Client: The target is a bacterial protein containing an extradiol ring-cleavage dioxygenase LigAB LigA subunit domain: MTDIDKALLDPTSVFKTPEDVLKAHDLTREQKIEILRRWEYDARELQVADDESMTGGSNNLLQRVLESLSALGYVPDPDKEPPTMQG

My starting antibody Fv is: VH: EVQLVESGGGLVQPGRSLRLSCTASGFTFRKALMSWVRQAPGKGLEWVAEISKQGSITHTEYAESVKGRFTISRDDSKSIVYLQMNSLRTEDTALYYCTRIQLISPGSTGYSYFAMDVWGKGTTVTVSS VL: DIQMTQSPSSVSASVGDRVTITCRASQSLGSSLNWYQQKPGKAPKLLIYAASRLQSGVPSRFSGSGSGTDFTLTISSLQPEDFASYFCQQLDYMPVTFGGGTKVEME

Folding the sequences together gives this model.
């Protein structure tokens, strides 16, 4: 049974890879999207910090998150940030 | 015009195989989630299988009644989704529909809803001795 | 699996009648419930998504309501083209499931 609240707070505490979210059959499509959008936000924060590096490996996480979202039919808008969880 | 056209149905004996095809037009096929839904004569609708858009990972899901016997696949260069049906049983007799699953977002709230917004006309599969 | 129970299984009605169809889910769906219309010999057509939102081109005499486990489709004044079968559906949880359908037929 997936701990949804923990996964929404910190996806990496529950899932090793973004693709593992897709395989969690106890989650709804919406819950998978919410978890992956939180992960997208986190991955974009990391990429901004690392953007001055020439390493190709640091971009793989964001791409994997975006492809997992796309597998659910979600189309990210790169000109708009994901909704924030900040109230 | 968005269209889905199924083909490949027919009459076969139990234990045989068929491959259904669904040709899509009028939308960007490679980005779409696609699904098969069947309807036995005089019965309701039963979801069969689903396939994500093609990327580095292709995700599929199957109804338990067909898992291990049916395989959904897609050919984005031809805009076709397939359903390979092996070890057919009489209870697989149905009209098979191809459908597109569309994500519908209600805007600023971020909540996402899904619906099968486009359906083909179906292709009939009859499994009989 | 989420069971979707529709009632009634059929209803006889006349043009102009108000028709109400219910769908009960075995688990809460929030508002993630769709309605489809299927005319004889035709493919299903999306009517309502997200419990209450009309798909483009659907007449305003159709409305949907409900949340959680109990949902209703209402046709406020039945027209001749509305004699058909109606199905509720959830597709948030795997496997995707449909209600058993409600046939609306001419009295």
């Amino acid at each position: 049974m997936t701990d949804i609240d923990k996964a929404l707070l910190d996806p990496t505490s529950v899932f090793k890879t973004p693709e593992d979210v897709l395989k969690a059959h106890d989650l709804t499509r919406e819950q998978k999207i919410e978890i992956l959008r939180r992960w997208e936000y986190d991955a974009r924060e990391l990429q901004v910090a690392d953007d001055e590096s020439m390493t190709g490996g640091s971009n793989n996480l964001l791409q994997r998150v975006l492809e997992s979202l796309s597998a659910l039919g979600y189309v990210p808008d790169p000109d708009k940030e994901p909704p924030t969880m900040q109230g | 015009e968005v269209q889905l056209v199924e083909s490949g149905g027919g009459l076969v004996q139990p234990g045989r195989s068929l491959r259904l095809s669904c040709t899509a037009s009028g939308f960007t096929f490679r980005k779409a989630l696609m699904s098969w839904v069947r309807q036995a004569p005089g019965k309701g609708l039963e979801w069969v299988a689903e396939i994500s858009k093609q990327g580095s990972i292709t995700h599929t899901e199957y109804a338990e009644s067909v898992k291990g016997r049916f395989t959904i696949s897609r050919d984005d260069s031809k805009s076709i989704v397939y359903l390979q049906m092996n070890s057919l049983r009489t209870e697989d007799t149905a009209l098979y529909y191809c459908t597109r699953i569309q994500l519908i977002s209600p805007g600023s709230t971020g909540y996402s809803y899904f619906a099968m917004d486009v359906w083909g006309k179906g292709t009939t599969v009859t499994v009989s001795s | 699996d989420i069971q979707m129970t529709q009632s009634p299984s059929s209803v006889s009605a006349s043009v102009g009648d108000r028709v109400t169809i219910t769908c009960r889910a075995s688990q809460s769906l929030g508002s993630s419930l769709n309605w489809y219309q299927q005319k004889p010999g035709k493919a299903p057509k999306l009517l309502i998504y997200a419990a209450s939102r009309l798909q483009s081109g659907v007449p305003s005499r159709f409305s949907g309501s409900g949340s959680g486990t109990d949902f209703t489709l209402t046709i406020s004044s039945l027209q001749p083209e509305d004699f058909a079968s109606y199905f509720c559906q959830q597709l948030d949880y795997m496997p995707v499931t449909f209600g058993g359908g409600t046939k609306v037929e001419m009295e």

Where do they meet?

Consultant: With each chain numbered sequentially, the site spans target E19 to R37 and E67 to Y74, mostly helices and adjoining loops. Target R29 forms a salt bridge with heavy-chain E50, lies against heavy-chain F114 and hydrogen-bonds to the light-chain CDR-L3 backbone. All structures and outcomes here are computed predictions, untested by experiment.

Client: What does the first step, light-chain M94I, do?

Consultant: M94, in CDR-L3, only grazes target R29. Isoleucine ranks better and enters the working design. It rests against target H25, so a shorter, branched hydrophobic side chain probably suits this loop better than flexible methionine.

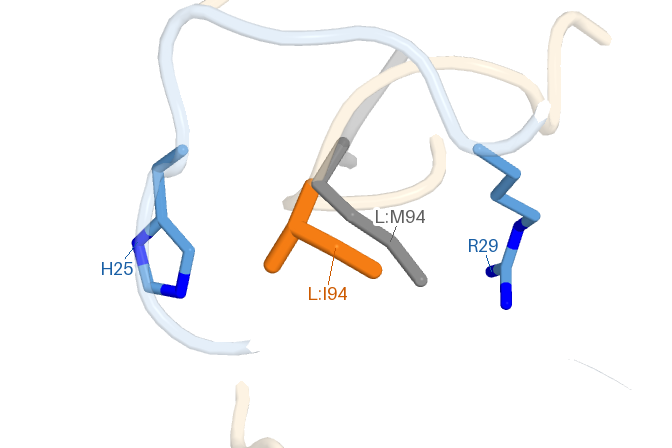
Light-chain M94I is shown with the old side chain gray, the new one orange, and target H25 and R29 blue. These views use one predicted model apiece and draw its polar contacts as dashes; the text counts only contacts that most of the models share.

Client: How about heavy-chain L33W?

Consultant: L33, in CDR-H1, sits against target L72. The variant comes out far behind in the prediction. No reliable bound arrangement emerges, so I can only infer that the indole is too large.

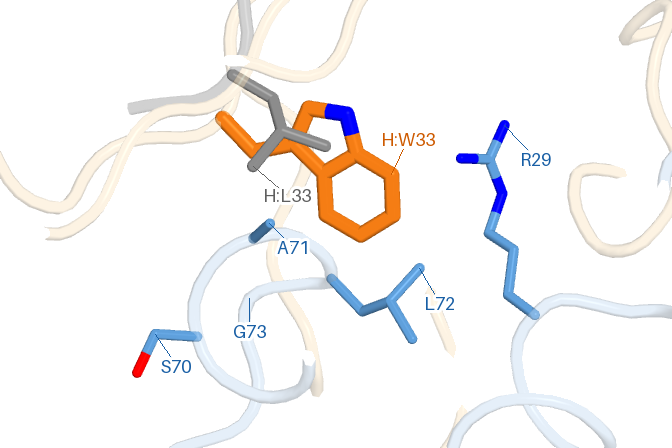
Heavy-chain L33W appears with target R29 and S70 to G73.

Client: And heavy-chain E50Y?

Consultant: E50, in CDR-H2, supplies the salt bridge to target R29. Tyrosine makes a far poorer predicted binder, which cannot be placed on the target with confidence. A bulky neutral ring likely leaves the arginine without its countercharge.

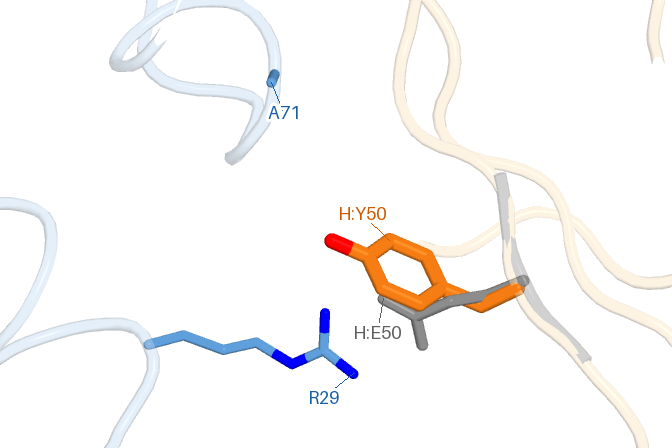
Heavy-chain E50Y is laid onto the earlier design's pose, beside target R29 and A71.

Client: What happens with light-chain D92I?

Consultant: D92, in CDR-L3, touches target T28 and shares a backbone-to-backbone hydrogen bond with target R29. The mutation ranks worse, though both contacts survive. Light-chain S32 gains a hydrogen bond to target E30, while heavy-chain Y111 loses touch with that glutamate. This rearrangement may be the cost, but the contacts don't settle it.

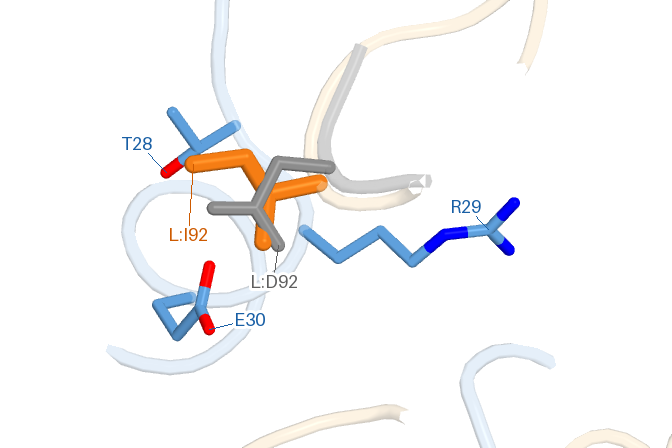
Light-chain D92I is drawn with target T28, R29 and E30.

Client: What about heavy-chain L103P?

Consultant: L103, in CDR-H3, lies against target G73 and Y74. Proline ranks about level, so leucine stays. Only the G73 contact remains, suggesting that reaching Y74 from here matters little.

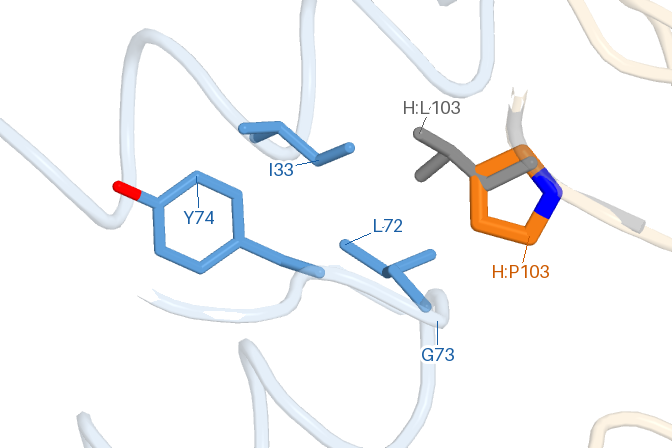
Heavy-chain L103P appears with target I33, L72, G73 and Y74.

Client: How does heavy-chain K53M fare?

Consultant: K53, in CDR-H2, leans on target S70. The prediction is essentially unchanged. Methionine keeps that contact, while heavy-chain I57 loses its contact with target E67. The positive charge seems dispensable.

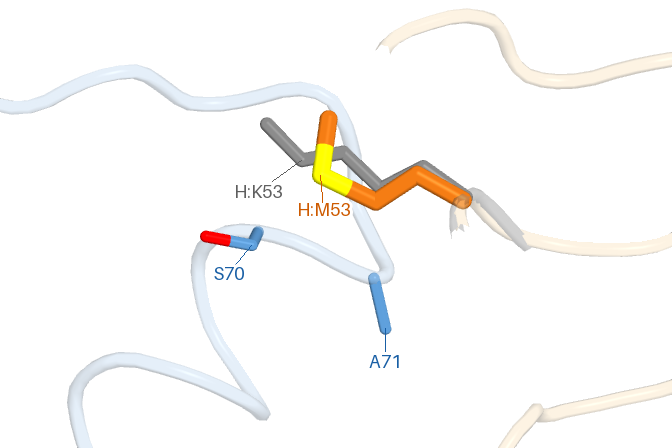
Heavy-chain K53M is shown beside target S70 and A71.

Client: And heavy-chain K53I?

Consultant: The working design still has lysine against target S70, and isoleucine scores about the same. It also touches S70, so exchanging one nonpolar contact for another apparently offers this serine nothing extra.

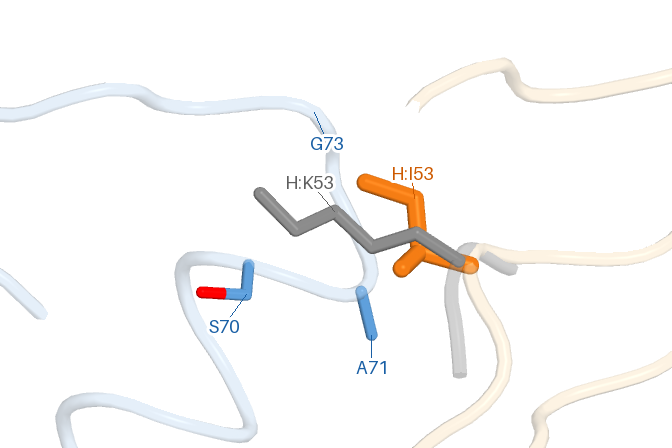
Heavy-chain K53I is drawn with target S70, A71 and G73.

Client: What does heavy-chain L33F do?

Consultant: It replaces the leucine resting on target L72, and it is computed to be unfavorable. Phenylalanine reaches target A71, L72 and G73, but touching more need not mean fitting better. Since the larger tryptophan fares worse still, space here is probably limited.

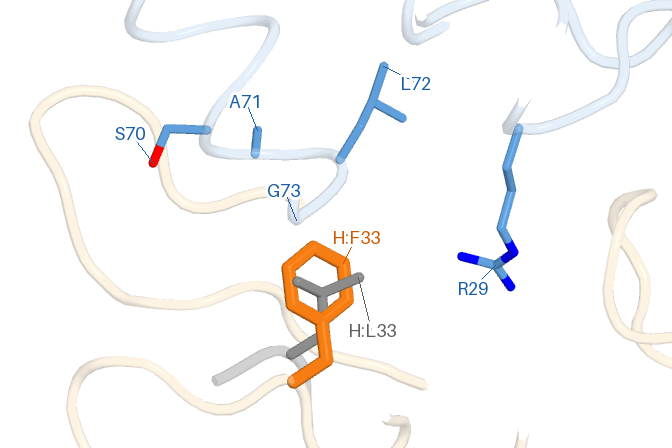
Heavy-chain L33F appears with target R29 and S70 to G73.

Client: How about heavy-chain S52T?

Consultant: S52, in CDR-H2, sits against target A71. Threonine scores below the working design. It keeps that contact, but heavy-chain K53 and I57 lose target S70 and E19, respectively. The added methyl group may nudge the loop out of position.

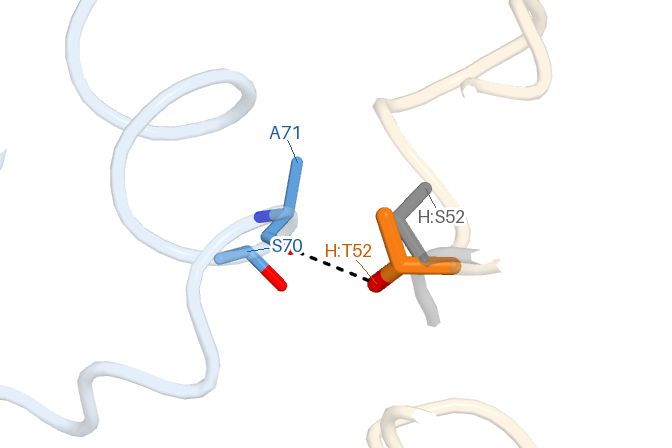
Heavy-chain S52T is shown with target S70 and A71.

Client: And heavy-chain S52V?

Consultant: This step replaces the same serine next to target A71, and it ranks far worse. The model finds no dependable placement. Valine branches like threonine but lacks the hydroxyl, so both small size and polarity may matter.

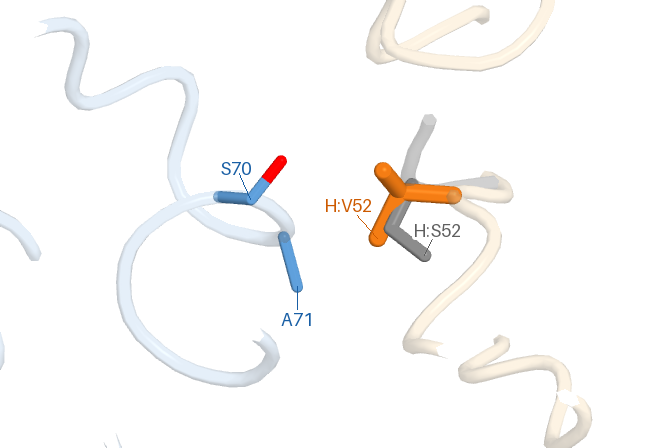
Heavy-chain S52V is drawn beside target S70 and A71.

Client: What happens with heavy-chain K53S?

Consultant: Lysine simply rests against target S70. Serine comes out ahead in the prediction and joins light-chain I94 in the working design. It hydrogen-bonds to the backbone and side chain of target S70. That polar pairing, unavailable to methionine or isoleucine side chains, likely explains the gain.

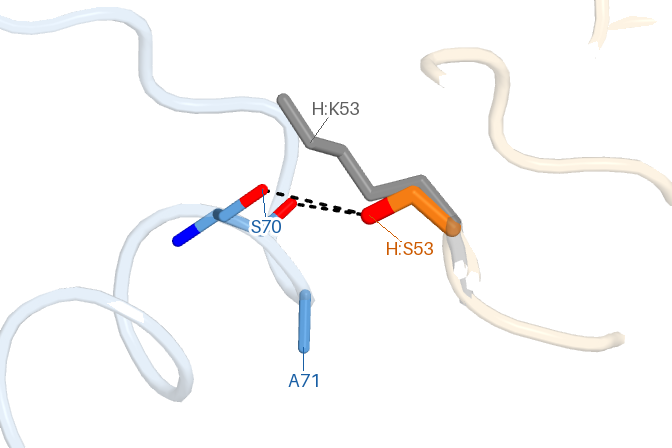
Heavy-chain K53S appears with target S70 and A71.

Client: What about light-chain V96W?

Consultant: V96, in CDR-L3, makes only glancing contact with target R29. Tryptophan scores far below the working design and yields no trustworthy complex. It may crowd the space where both chains hold that arginine; a light contact need not mean spare room.

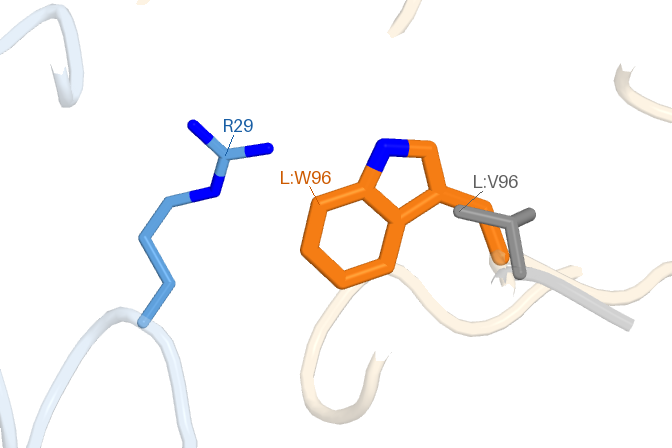
Light-chain V96W is shown beside target R29.

Client: How does heavy-chain S112H fare?

Consultant: S112, in CDR-H3, hydrogen-bonds to target E30 through its backbone and side chain. Histidine gives a better predicted binder and is carried forward. It preserves that bonding and also fits against target E30, I33 and Y74. The ring probably helps by covering nonpolar surface while remaining a polar partner for the glutamate.

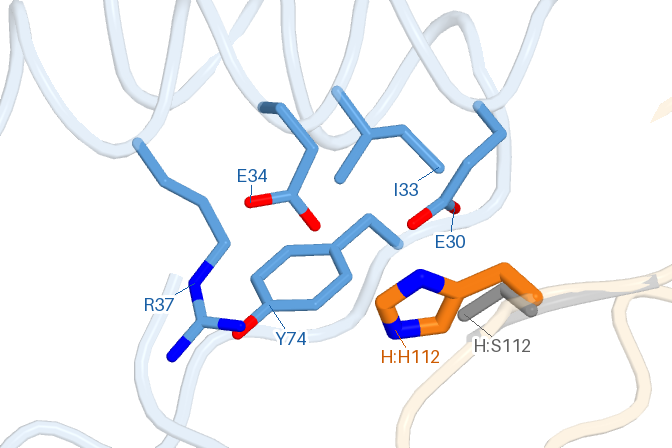
Heavy-chain S112H is drawn with target E30, I33, E34, R37 and Y74.

Client: What does heavy-chain L33W do in this working design?

Consultant: Leucine still contacts target L72, and tryptophan again ranks far worse. This time it is modelled against target A71 and L72, while heavy-chain S53 loses a hydrogen bond to target S70. That suggests an oversized ring disturbing the neighboring loop.

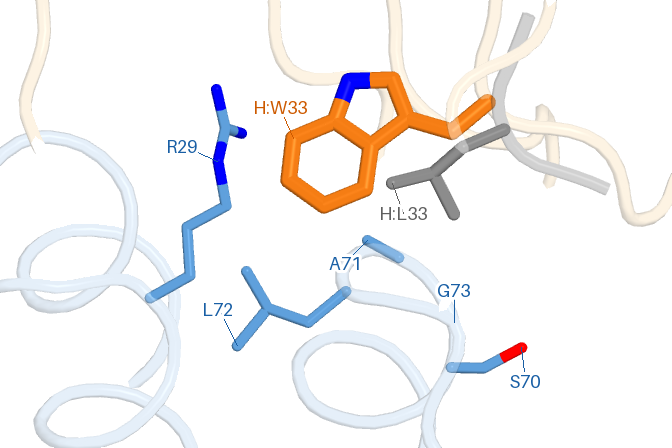
Heavy-chain L33W is shown with target R29 and S70 to G73.

Client: And heavy-chain G107R?

Consultant: G107, in CDR-H3, has no lasting contact with the target. The mutation is computed to be about neutral and is not kept. Arginine finds no consistent partner either, presumably because it is too far away.

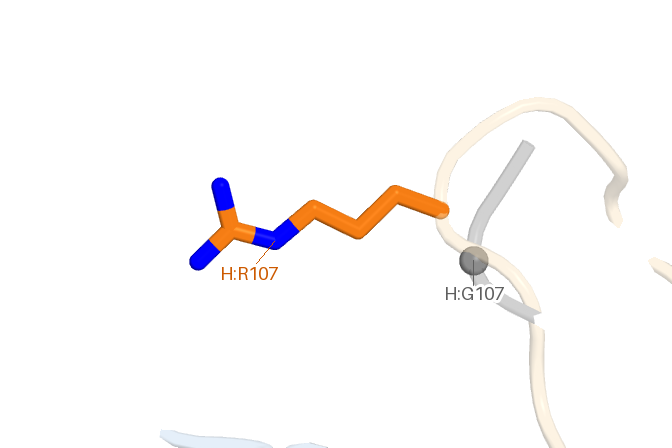
Heavy-chain G107R appears with no target residue near enough to draw.

Client: How about heavy-chain H59Y?

Consultant: H59, in CDR-H2, lies along target L22 and K23. Tyrosine ranks about equally, so histidine stays. The new ring keeps those contacts and adds a hydrogen bond to the target L22 backbone, which may only repay the cost of displacing water.

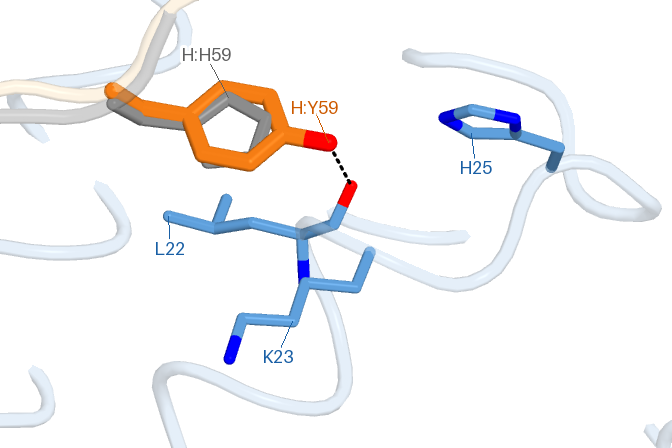
Heavy-chain H59Y is drawn with target L22, K23 and H25.

Client: What happens with heavy-chain S105T?

Consultant: S105, in CDR-H3, doesn't consistently reach the target. The prediction hardly moves, and serine is retained. Threonine is similarly unengaged, so its extra methyl likely has nothing to act on.

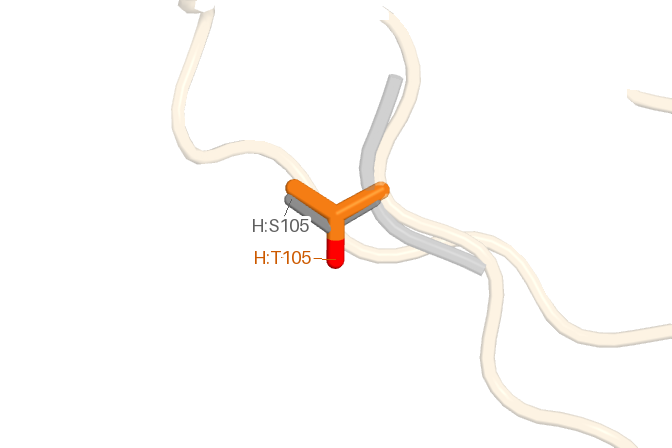
Heavy-chain S105T is shown with no target residue in drawing range.

Client: What about heavy-chain G55H?

Consultant: G55, in CDR-H2, makes no persistent target contact. Histidine scores about level and is not adopted. It does reach target E67, but this contact is probably too peripheral to matter.

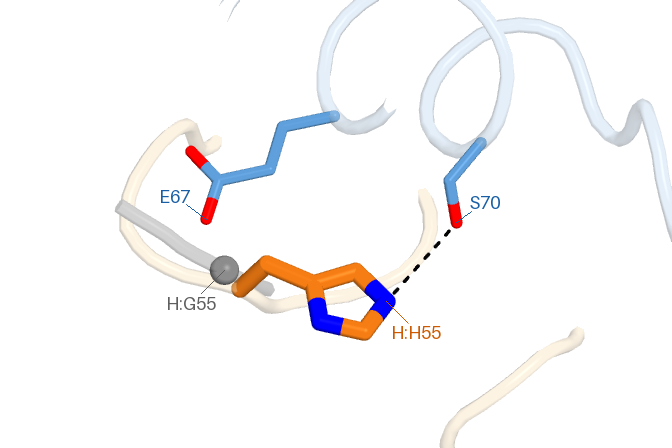
Heavy-chain G55H appears beside target E67 and S70.

Client: Which design ranks best overall?

Consultant: The one combining light-chain M94I with heavy-chain K53S and S112H. It ranks far better than the start, and its predicted interface is moderately confident. Its sequence is: VH: EVQLVESGGGLVQPGRSLRLSCTASGFTFRKALMSWVRQAPGKGLEWVAEISSQGSITHTEYAESVKGRFTISRDDSKSIVYLQMNSLRTEDTALYYCTRIQLISPGSTGYHYFAMDVWGKGTTVTVSS VL: DIQMTQSPSSVSASVGDRVTITCRASQSLGSSLNWYQQKPGKAPKLLIYAASRLQSGVPSRFSGSGSGTDFTLTISSLQPEDFASYFCQQLDYIPVTFGGGTKVEME

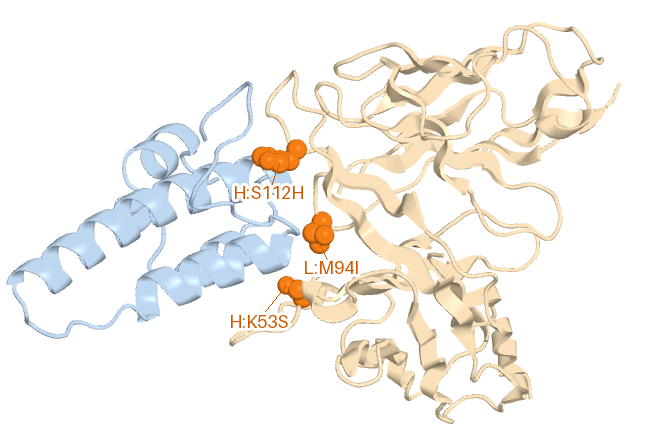
The whole complex shows the target pale blue, the binder pale orange, and side chains differing from the start as orange spheres.

Client: What does this target want from a binder?

Consultant: The predictions favor surrounding target R29 with an acid at heavy-chain 50, alongside heavy-chain F114 and the backbone of light-chain 91 and 92. They also favor a compact hydrophobic residue at light-chain 94 for target H25, a small hydroxyl side chain at heavy-chain 53 for target S70, and a hydrogen-bonding ring at heavy-chain 112 for target E30, I33 and Y74.

They argue for keeping heavy-chain L33 and S52 and light-chain D92 and V96. Avoid aromatic bulk at heavy-chain 33 and 50 or light-chain 96, and branching at heavy-chain 52. Extra contacts alone bring no assured predicted gain; the favored side chains appear to suit their partners without displacing their neighbors.